Researcher: This site mixes exposed leucines with acidic and basic side chains, so a binder has to cover greasy surface while accommodating the charges beside it. The target is a CheY-subfamily two-component response regulator from Bacteria division CPR2, possibly just one domain of it, and the binder is a 66-residue minibinder.

Target sequence: MKKVLIVEDNELLRTALGKGLLGLGFDVEAATNGQEGLEAAKKAGGDLSIILCDVMMPVMDGFQMLREIKQDPVLRRIPFVFLTAIGDLDRMEKGRELGVADFLIKDNVDLDKLTEVINKYA

Starting binder: MSEQERKREQVREAGRVAIRMFARRLGLTEEQVAEEFELFVDEILEALDDPEALEEILDRFLESLR

Co-folded model of the target and the binder:
């Protein structure tokens, strides 16, 4: 069973993503910001199959979290995918430089697309 | 626009992603799902800081589409 960490500060979207992925048979853990996400990833370690993370969040944003993940020799192997709003598209080059696996645009995402991405990288 | 109406619109905007996620899977149009979602907007707004309540509301919303 693939374990997905969702890092998203919007309460409705985080809950809907979690319910959608659980309904598809994934194991799901959720965090509300990059700091919680990093703590969850450290706790799960190698059991985590993929991280789906928003770019703009309070406390620790997605880039800060990605940087921390890539510095850890166990966690840096976990595929890290950004969920980004259209307004954040100019940040894609920075994400690629930091080693993000892919970007999904939240305005266009559905459960089929999420499954496709999870299966591609995880 | 009042603060409450602004908050409702924020719920609708976030809900649009959820609507898209589930409409195709259920064989419904986004409009059909959005119409049903509207009946839950006020409940969702009141439950944003209560994850268990929000999960229950979303369960009822999804059940109403069957």
């Amino acid at each position: 069973m693939k374990k997905v960490l969702i890092v998203e500060d919007n309460e409705l979207l985080r809950t809907a993503l979690g319910k959608g992925l659980l309904g598809l048979g994934f194991d799901v853990e959720a965090a509300t910001n990059g700091q919680e996400g990093l703590e969850a990833a450290k706790k799960a370690g190698g059991d985590l199959s993929i991280i789906l993370c928003d770019v703009m969040m309070p406390v620790m944003d997605g880039f800060q979290m990605l940087r921390e993940i890539k510095q850890d020799p166990v966690l840096r192997r976990i595929p890290f995918v950004f969920l980004t709003a259209i307004g954040d598209l100019d940040r894609m080059e920075k994400g690629r430089e930091l080693g993000v696996a892919d970007f999904l645009i939240k305005d266009n995402v559905d459960l089929d697309k999420l499954t496709e991405v999870i299966n591609k990288y995880a | 626009m009042s603060e409450q109406e602004r908050k409702r619109e924020q719920v609708r905007e976030a809900g649009r992603v959820a609507i898209r996620m589930f409409a195709r899977r259920l064989g419904l149009t986004e409009e059909q799902v959005a119409e049903e979602f509207e009946l839950f907007v006020d409940e969702i707004l009141e439950a944003l800081d209560d994850p268990e309540a929000l999960e229950e509301i979303l369960d009822r919303f999804l059940e109403s589409l069957r």

How do they fit together?

Modeller: The structures and effects I describe all come from computation, with no experiment to confirm them. The binder's three helices meet the target helix bearing Leu12, Ala16 and Lys19, and its first helix also reaches the target stretch from Lys106 to Leu111. Each design is compared with the template, meaning the best design so far.

Researcher: What do Val17Ile and Glu55Ser do to the starting binder?

Modeller: Computed binding goes up, and this design becomes the template. Binder Ile17 keeps valine's contact with target Leu13 and also reaches Lys106, plausibly through its extra carbon. At binder position 55, a salt bridge to target Lys19 gives way to hydrogen bonds with that lysine, one involving backbone. Either substitution could be responsible.

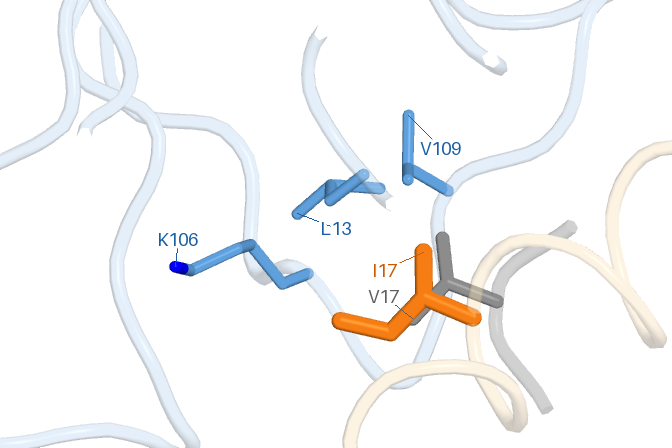
Val17Ile beside target Leu13, Lys106 and Val109, with the old side chain gray, the new one orange and target residues blue. Dashes in these pictures mark polar contacts in a single prediction; the text goes by what most predictions agree on, which may be fewer bonds.

Researcher: What about Arg24Glu in the binder's first helix?

Modeller: Computed binding is essentially unchanged, so the template stays. Binder Arg24 forms a salt bridge with target Asp110. Glutamate instead sits near the like charges of Asp110 and Asp112, but hydrogen-bonds to the backbone of Leu111 and Asp112. The gains and losses may cancel.

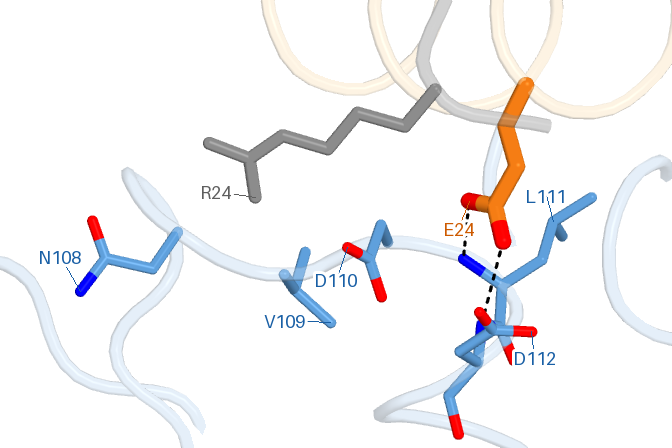
Arg24Glu with target residues Asn108 through Asp112.

Researcher: And Ile44Val, in the second helix?

Modeller: It makes no real difference to computed binding, and the template keeps isoleucine. Both side chains rest against target Leu12, so this contact seems to tolerate one carbon fewer.

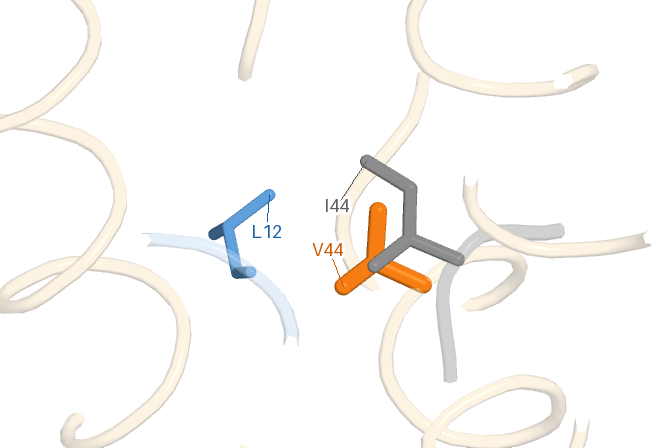
Ile44Val next to target Leu12.

Researcher: How does Asp59Phe fare?

Modeller: It is predicted to destabilize the complex severely, and is dropped. Binder Asp59 forms a salt bridge with target Lys19, which an uncharged aromatic ring cannot do. Losing that pairing may be the cause, but the phenylalanine design has no reliable predicted arrangement, so its contacts cannot be read.

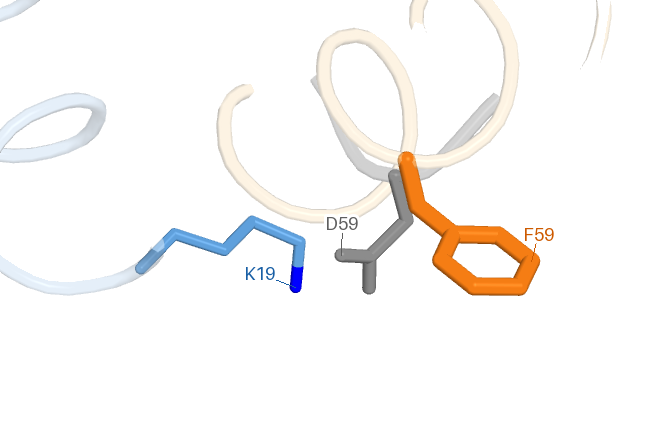
Asp59Phe and target Lys19.

Researcher: What happens when Gly15Gln is combined with Arg24Glu?

Modeller: Computed binding goes up sharply, and both enter the template. Binder Glu24 again trades the salt bridge for hydrogen bonds to the backbone of target Leu111 and Asp112. That substitution alone was neutral, which points to Gln15, by itself or in concert with Glu24.

Yet binder Gln15, like the glycine, only grazes target Leu12. Glycine is a poor helix former, so replacing it may steady the first helix. Consistent with that, binder Gln10 now meets target Asn10, and binder Val11 meets target Leu12.

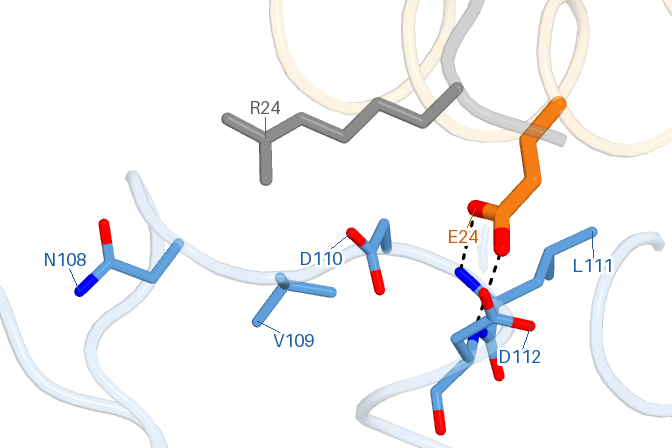
Arg24Glu alongside target Asn108, Val109, Asp110, Leu111 and Asp112.

Researcher: What follows from Ile17Val with Ser55Gln?

Modeller: Computed binding goes down steeply, so Ile17 and Ser55 stay. Binder Val17 still touches target Leu13 and Val109 but no longer reaches Lys106. Binder Gln55 loses serine's hydrogen bonds to target Lys19 and only brushes it and Thr15. A short polar group may fit there better than a long one, though the two positions again change together and cannot be judged separately.

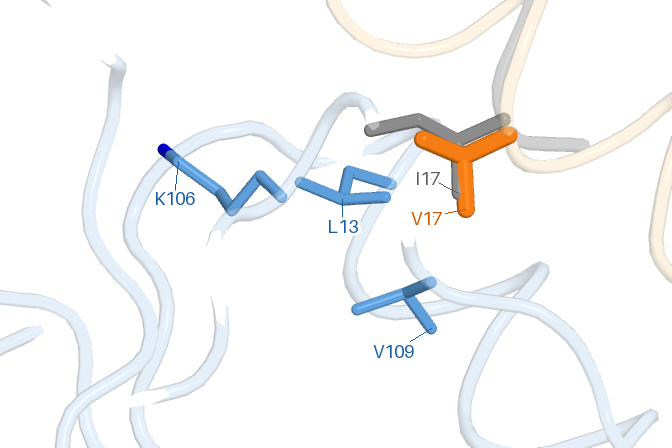
Ile17Val near target Leu13, Lys106 and Val109.

Researcher: What does Leu54Met do in the third helix?

Modeller: It is predicted to stabilize the complex, and joins the template. Binder Met54 lies against the same target residues as leucine: Glu11, Leu12 and Thr15. Its flexible, unbranched chain may settle more comfortably there. Nearby, binder Leu58 gains contact with target Ala16, while the first helix loses some contacts with target Asn10 and Leu12, so the contacts alone don't settle the reason.

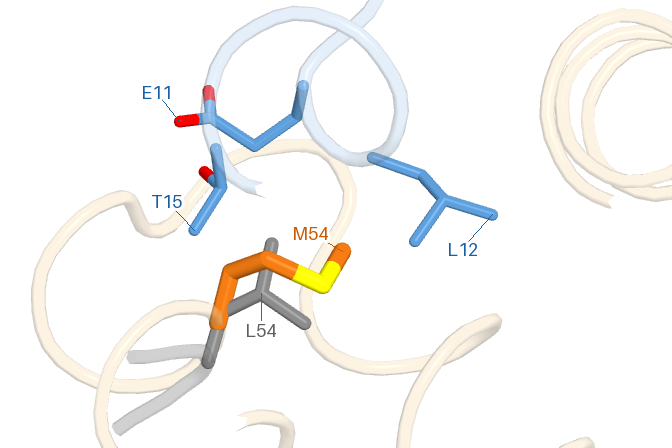
Leu54Met with target Glu11, Leu12 and Thr15.

Researcher: How about Leu48Gln and Asp50Ser, in the loop before that helix?

Modeller: Computed binding goes down, and neither is kept. Both binder positions only skim target Glu11 before and after, and position 48 loses a faint contact with target Leu12. Such small differences explain little. An effect on the loop's shape is possible.

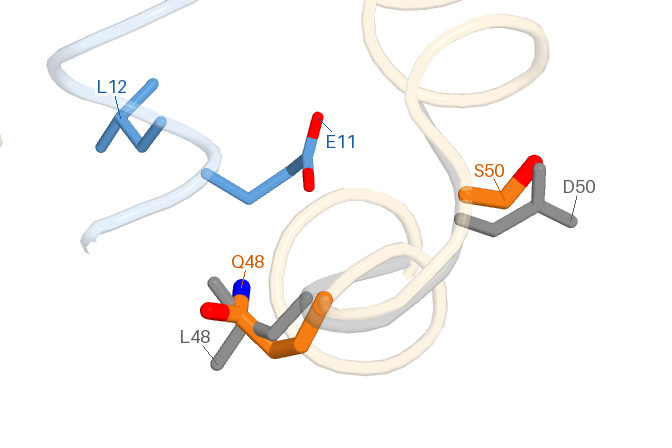
Leu48Gln and Asp50Ser near target Glu11 and Leu12.

Researcher: And Asp49Gly, in the same loop?

Modeller: That is predicted to destabilize the complex, so aspartate stays. Binder Asp49 has no consistent target contact, whereas glycine makes a backbone hydrogen bond to target Glu11. However, binder Pro51 comes away from target Glu11, and binder Met54 from target Leu12. A more flexible loop may position the third helix less well.

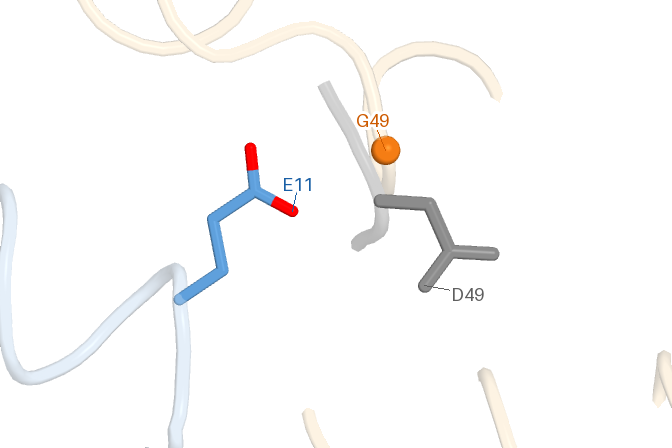
Asp49Gly beside target Glu11.

Researcher: What is the effect of Glu13Leu?

Modeller: Computed binding goes down, leaving the template as it is. Binder Glu13 hardly touches target Asn10, while leucine lies against target Lys106 and Asp107. The added contact does not explain the loss, though a greasy side chain may be a poor neighbour for two charged groups that prefer water.

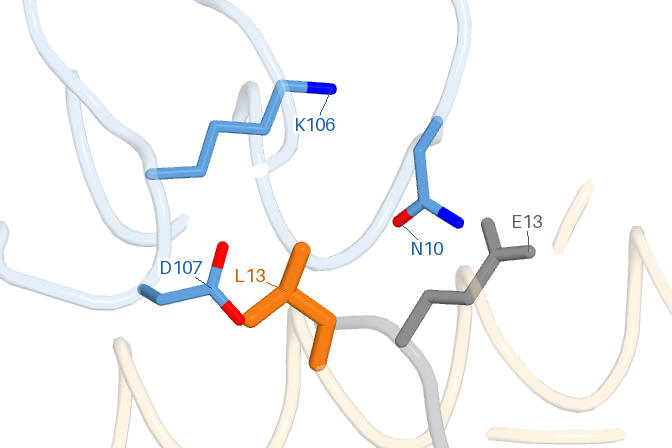
Glu13Leu with target Asn10, Lys106 and Asp107.

Researcher: Does reversing a charge with Arg8Glu matter?

Modeller: Computed binding holds about level, and the template retains arginine. Neither side chain at binder position 8 has a lasting contact with the target, which probably explains the indifference.

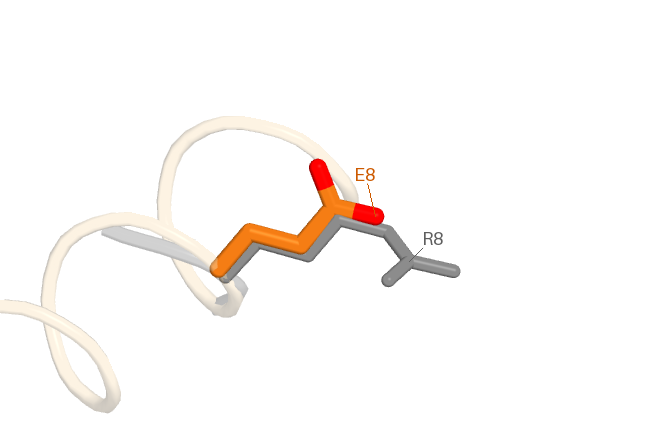
Arg8Glu, with no target residue near enough to draw.

Researcher: What comes of Ala18Met together with Met54Leu?

Modeller: The pair is predicted to destabilize the complex and is set aside. Binder Met18 contacts target Leu12 and Ala16, where alanine only grazed Ala16. Binder Leu54 keeps target Glu11 and Leu12 but loses Thr15, and binder Ile17 and Arg20 lose contacts with target Val109. Undoing the earlier gain at position 54 could account for the drop, so the effect of Met18 itself is unresolved.

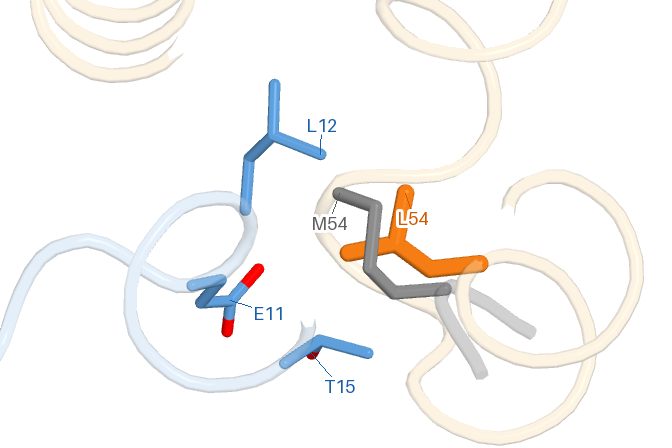
Met54Leu against target Glu11, Leu12 and Thr15.

Researcher: What if Glu24Arg puts the arginine back?

Modeller: Computed binding goes down, and Glu24 remains. Binder Arg24 forms salt bridges with target Asp110 and Asp112, but gives up the hydrogen bonds to the backbone of Leu111 and Asp112. Backbone NH groups can donate to a carboxylate, whereas arginine's side chain is itself a donor. Those bonds seem worth more than exposed salt bridges in this template. The two residues tied before Gln15 and Met54 arrived, so the preference appears to depend on context.

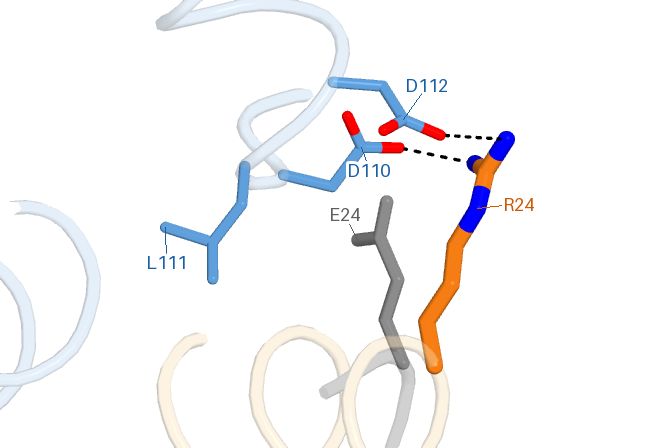
Glu24Arg facing target Asp110, Leu111 and Asp112.

Researcher: How does the design with Asp49Gly and Leu58Val compare?

Modeller: Computed binding goes down by a large margin, and neither substitution is adopted. Binder Gly49 again hydrogen-bonds to target Glu11. Binder Leu58 spans target Leu12, Thr15, Ala16 and Lys19, but valine reaches only Thr15 and Lys19. Since Asp49Gly alone costs less, the further loss probably comes from Val58, which is too short to cover that hydrophobic patch and less suited to a helix.

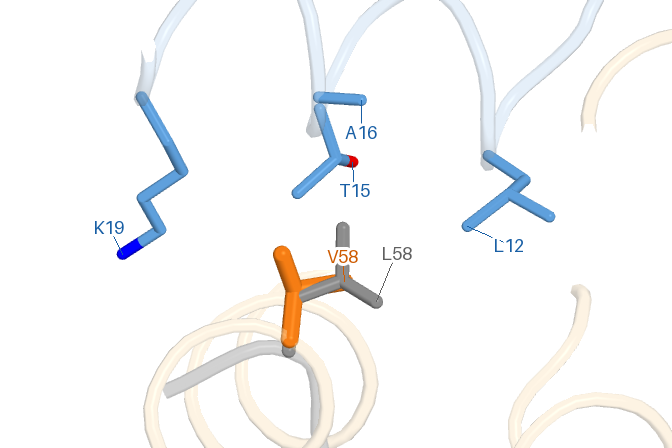
Leu58Val with target Leu12, Thr15, Ala16 and Lys19.

Researcher: What about Gln15Glu with Arg16Ala?

Modeller: There is no appreciable change in computed binding, so the template stands. Binder Glu15 grazes target Leu12 just as glutamine does, and binder Ala16 loses arginine's marginal contact with target Asp107. This fits the idea that position 15 supports the helix, since both glutamate and glutamine suit one better than glycine.

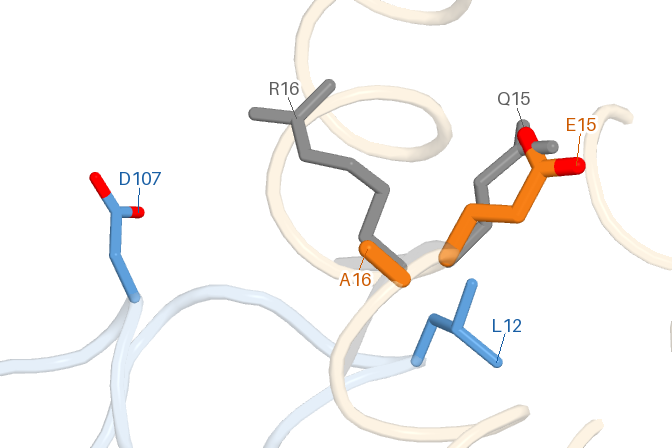
Gln15Glu and Arg16Ala near target Leu12 and Asp107.

Researcher: And Glu24Ser?

Modeller: Serine there is predicted to destabilize the complex, and is not kept. Binder Ser24 removes the like-charge pairing with target Asp110 and Asp112, but only just touches Asp112. The backbone hydrogen bonds disappear, along with the packing against target Asp110 and Leu111. Glutamate's reach apparently outweighs the repulsion.

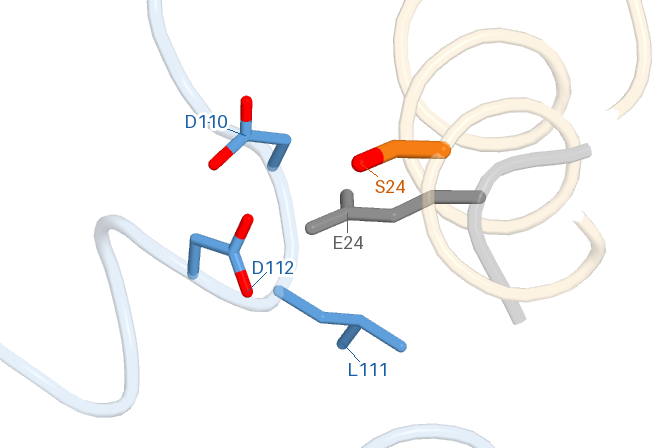
Glu24Ser with target Asp110, Leu111 and Asp112.

Researcher: Which design is best overall?

Modeller: It is the template carrying Gly15Gln, Val17Ile, Arg24Glu, Leu54Met and Glu55Ser. Its computed binding is far above that of the starting binder, and its interface is predicted with confidence.

Final binder: MSEQERKREQVREAQRIAIRMFAERLGLTEEQVAEEFELFVDEILEALDDPEAMSEILDRFLESLR

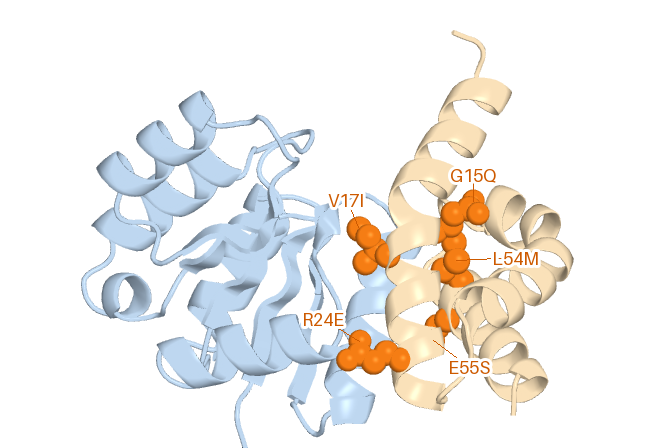
The whole final complex, with the target pale blue, the binder pale orange and side chains that differ from the start as orange spheres.

Researcher: So what does this target want from a binder?

Modeller: The predictions favor hydrophobic cover over target Leu12, Leu13 and Ala16. Binder Met54 and Leu58 supply it from the third helix, with methionine preferred to leucine at 54 and leucine apparently preferred to valine at 58. Binder position 44 accepts isoleucine or valine. Binder Ala14, Met21, Phe22 and Phe37 also contribute contacts, although they were never varied.

Around that patch, the favored designs place binder Ser55 and Asp59 at target Lys19, and binder Ile17 against target Leu13, Lys106 and Val109, though Ile17 and Ser55 are supported only as a pair. Binder Arg20 and Glu24 hydrogen-bond to the target backbone between Lys106 and Asp112. With a helix-friendly residue at binder position 15, glutamate is favored at 24 over arginine or serine, despite its acidic neighbours.

The predictions argue against glycine at binder positions 15 and 49, phenylalanine at 59, leucine at 13, and the Gln48 and Ser50 pair in the loop. They also caution against assuming that an extra contact or an opposite charge will help.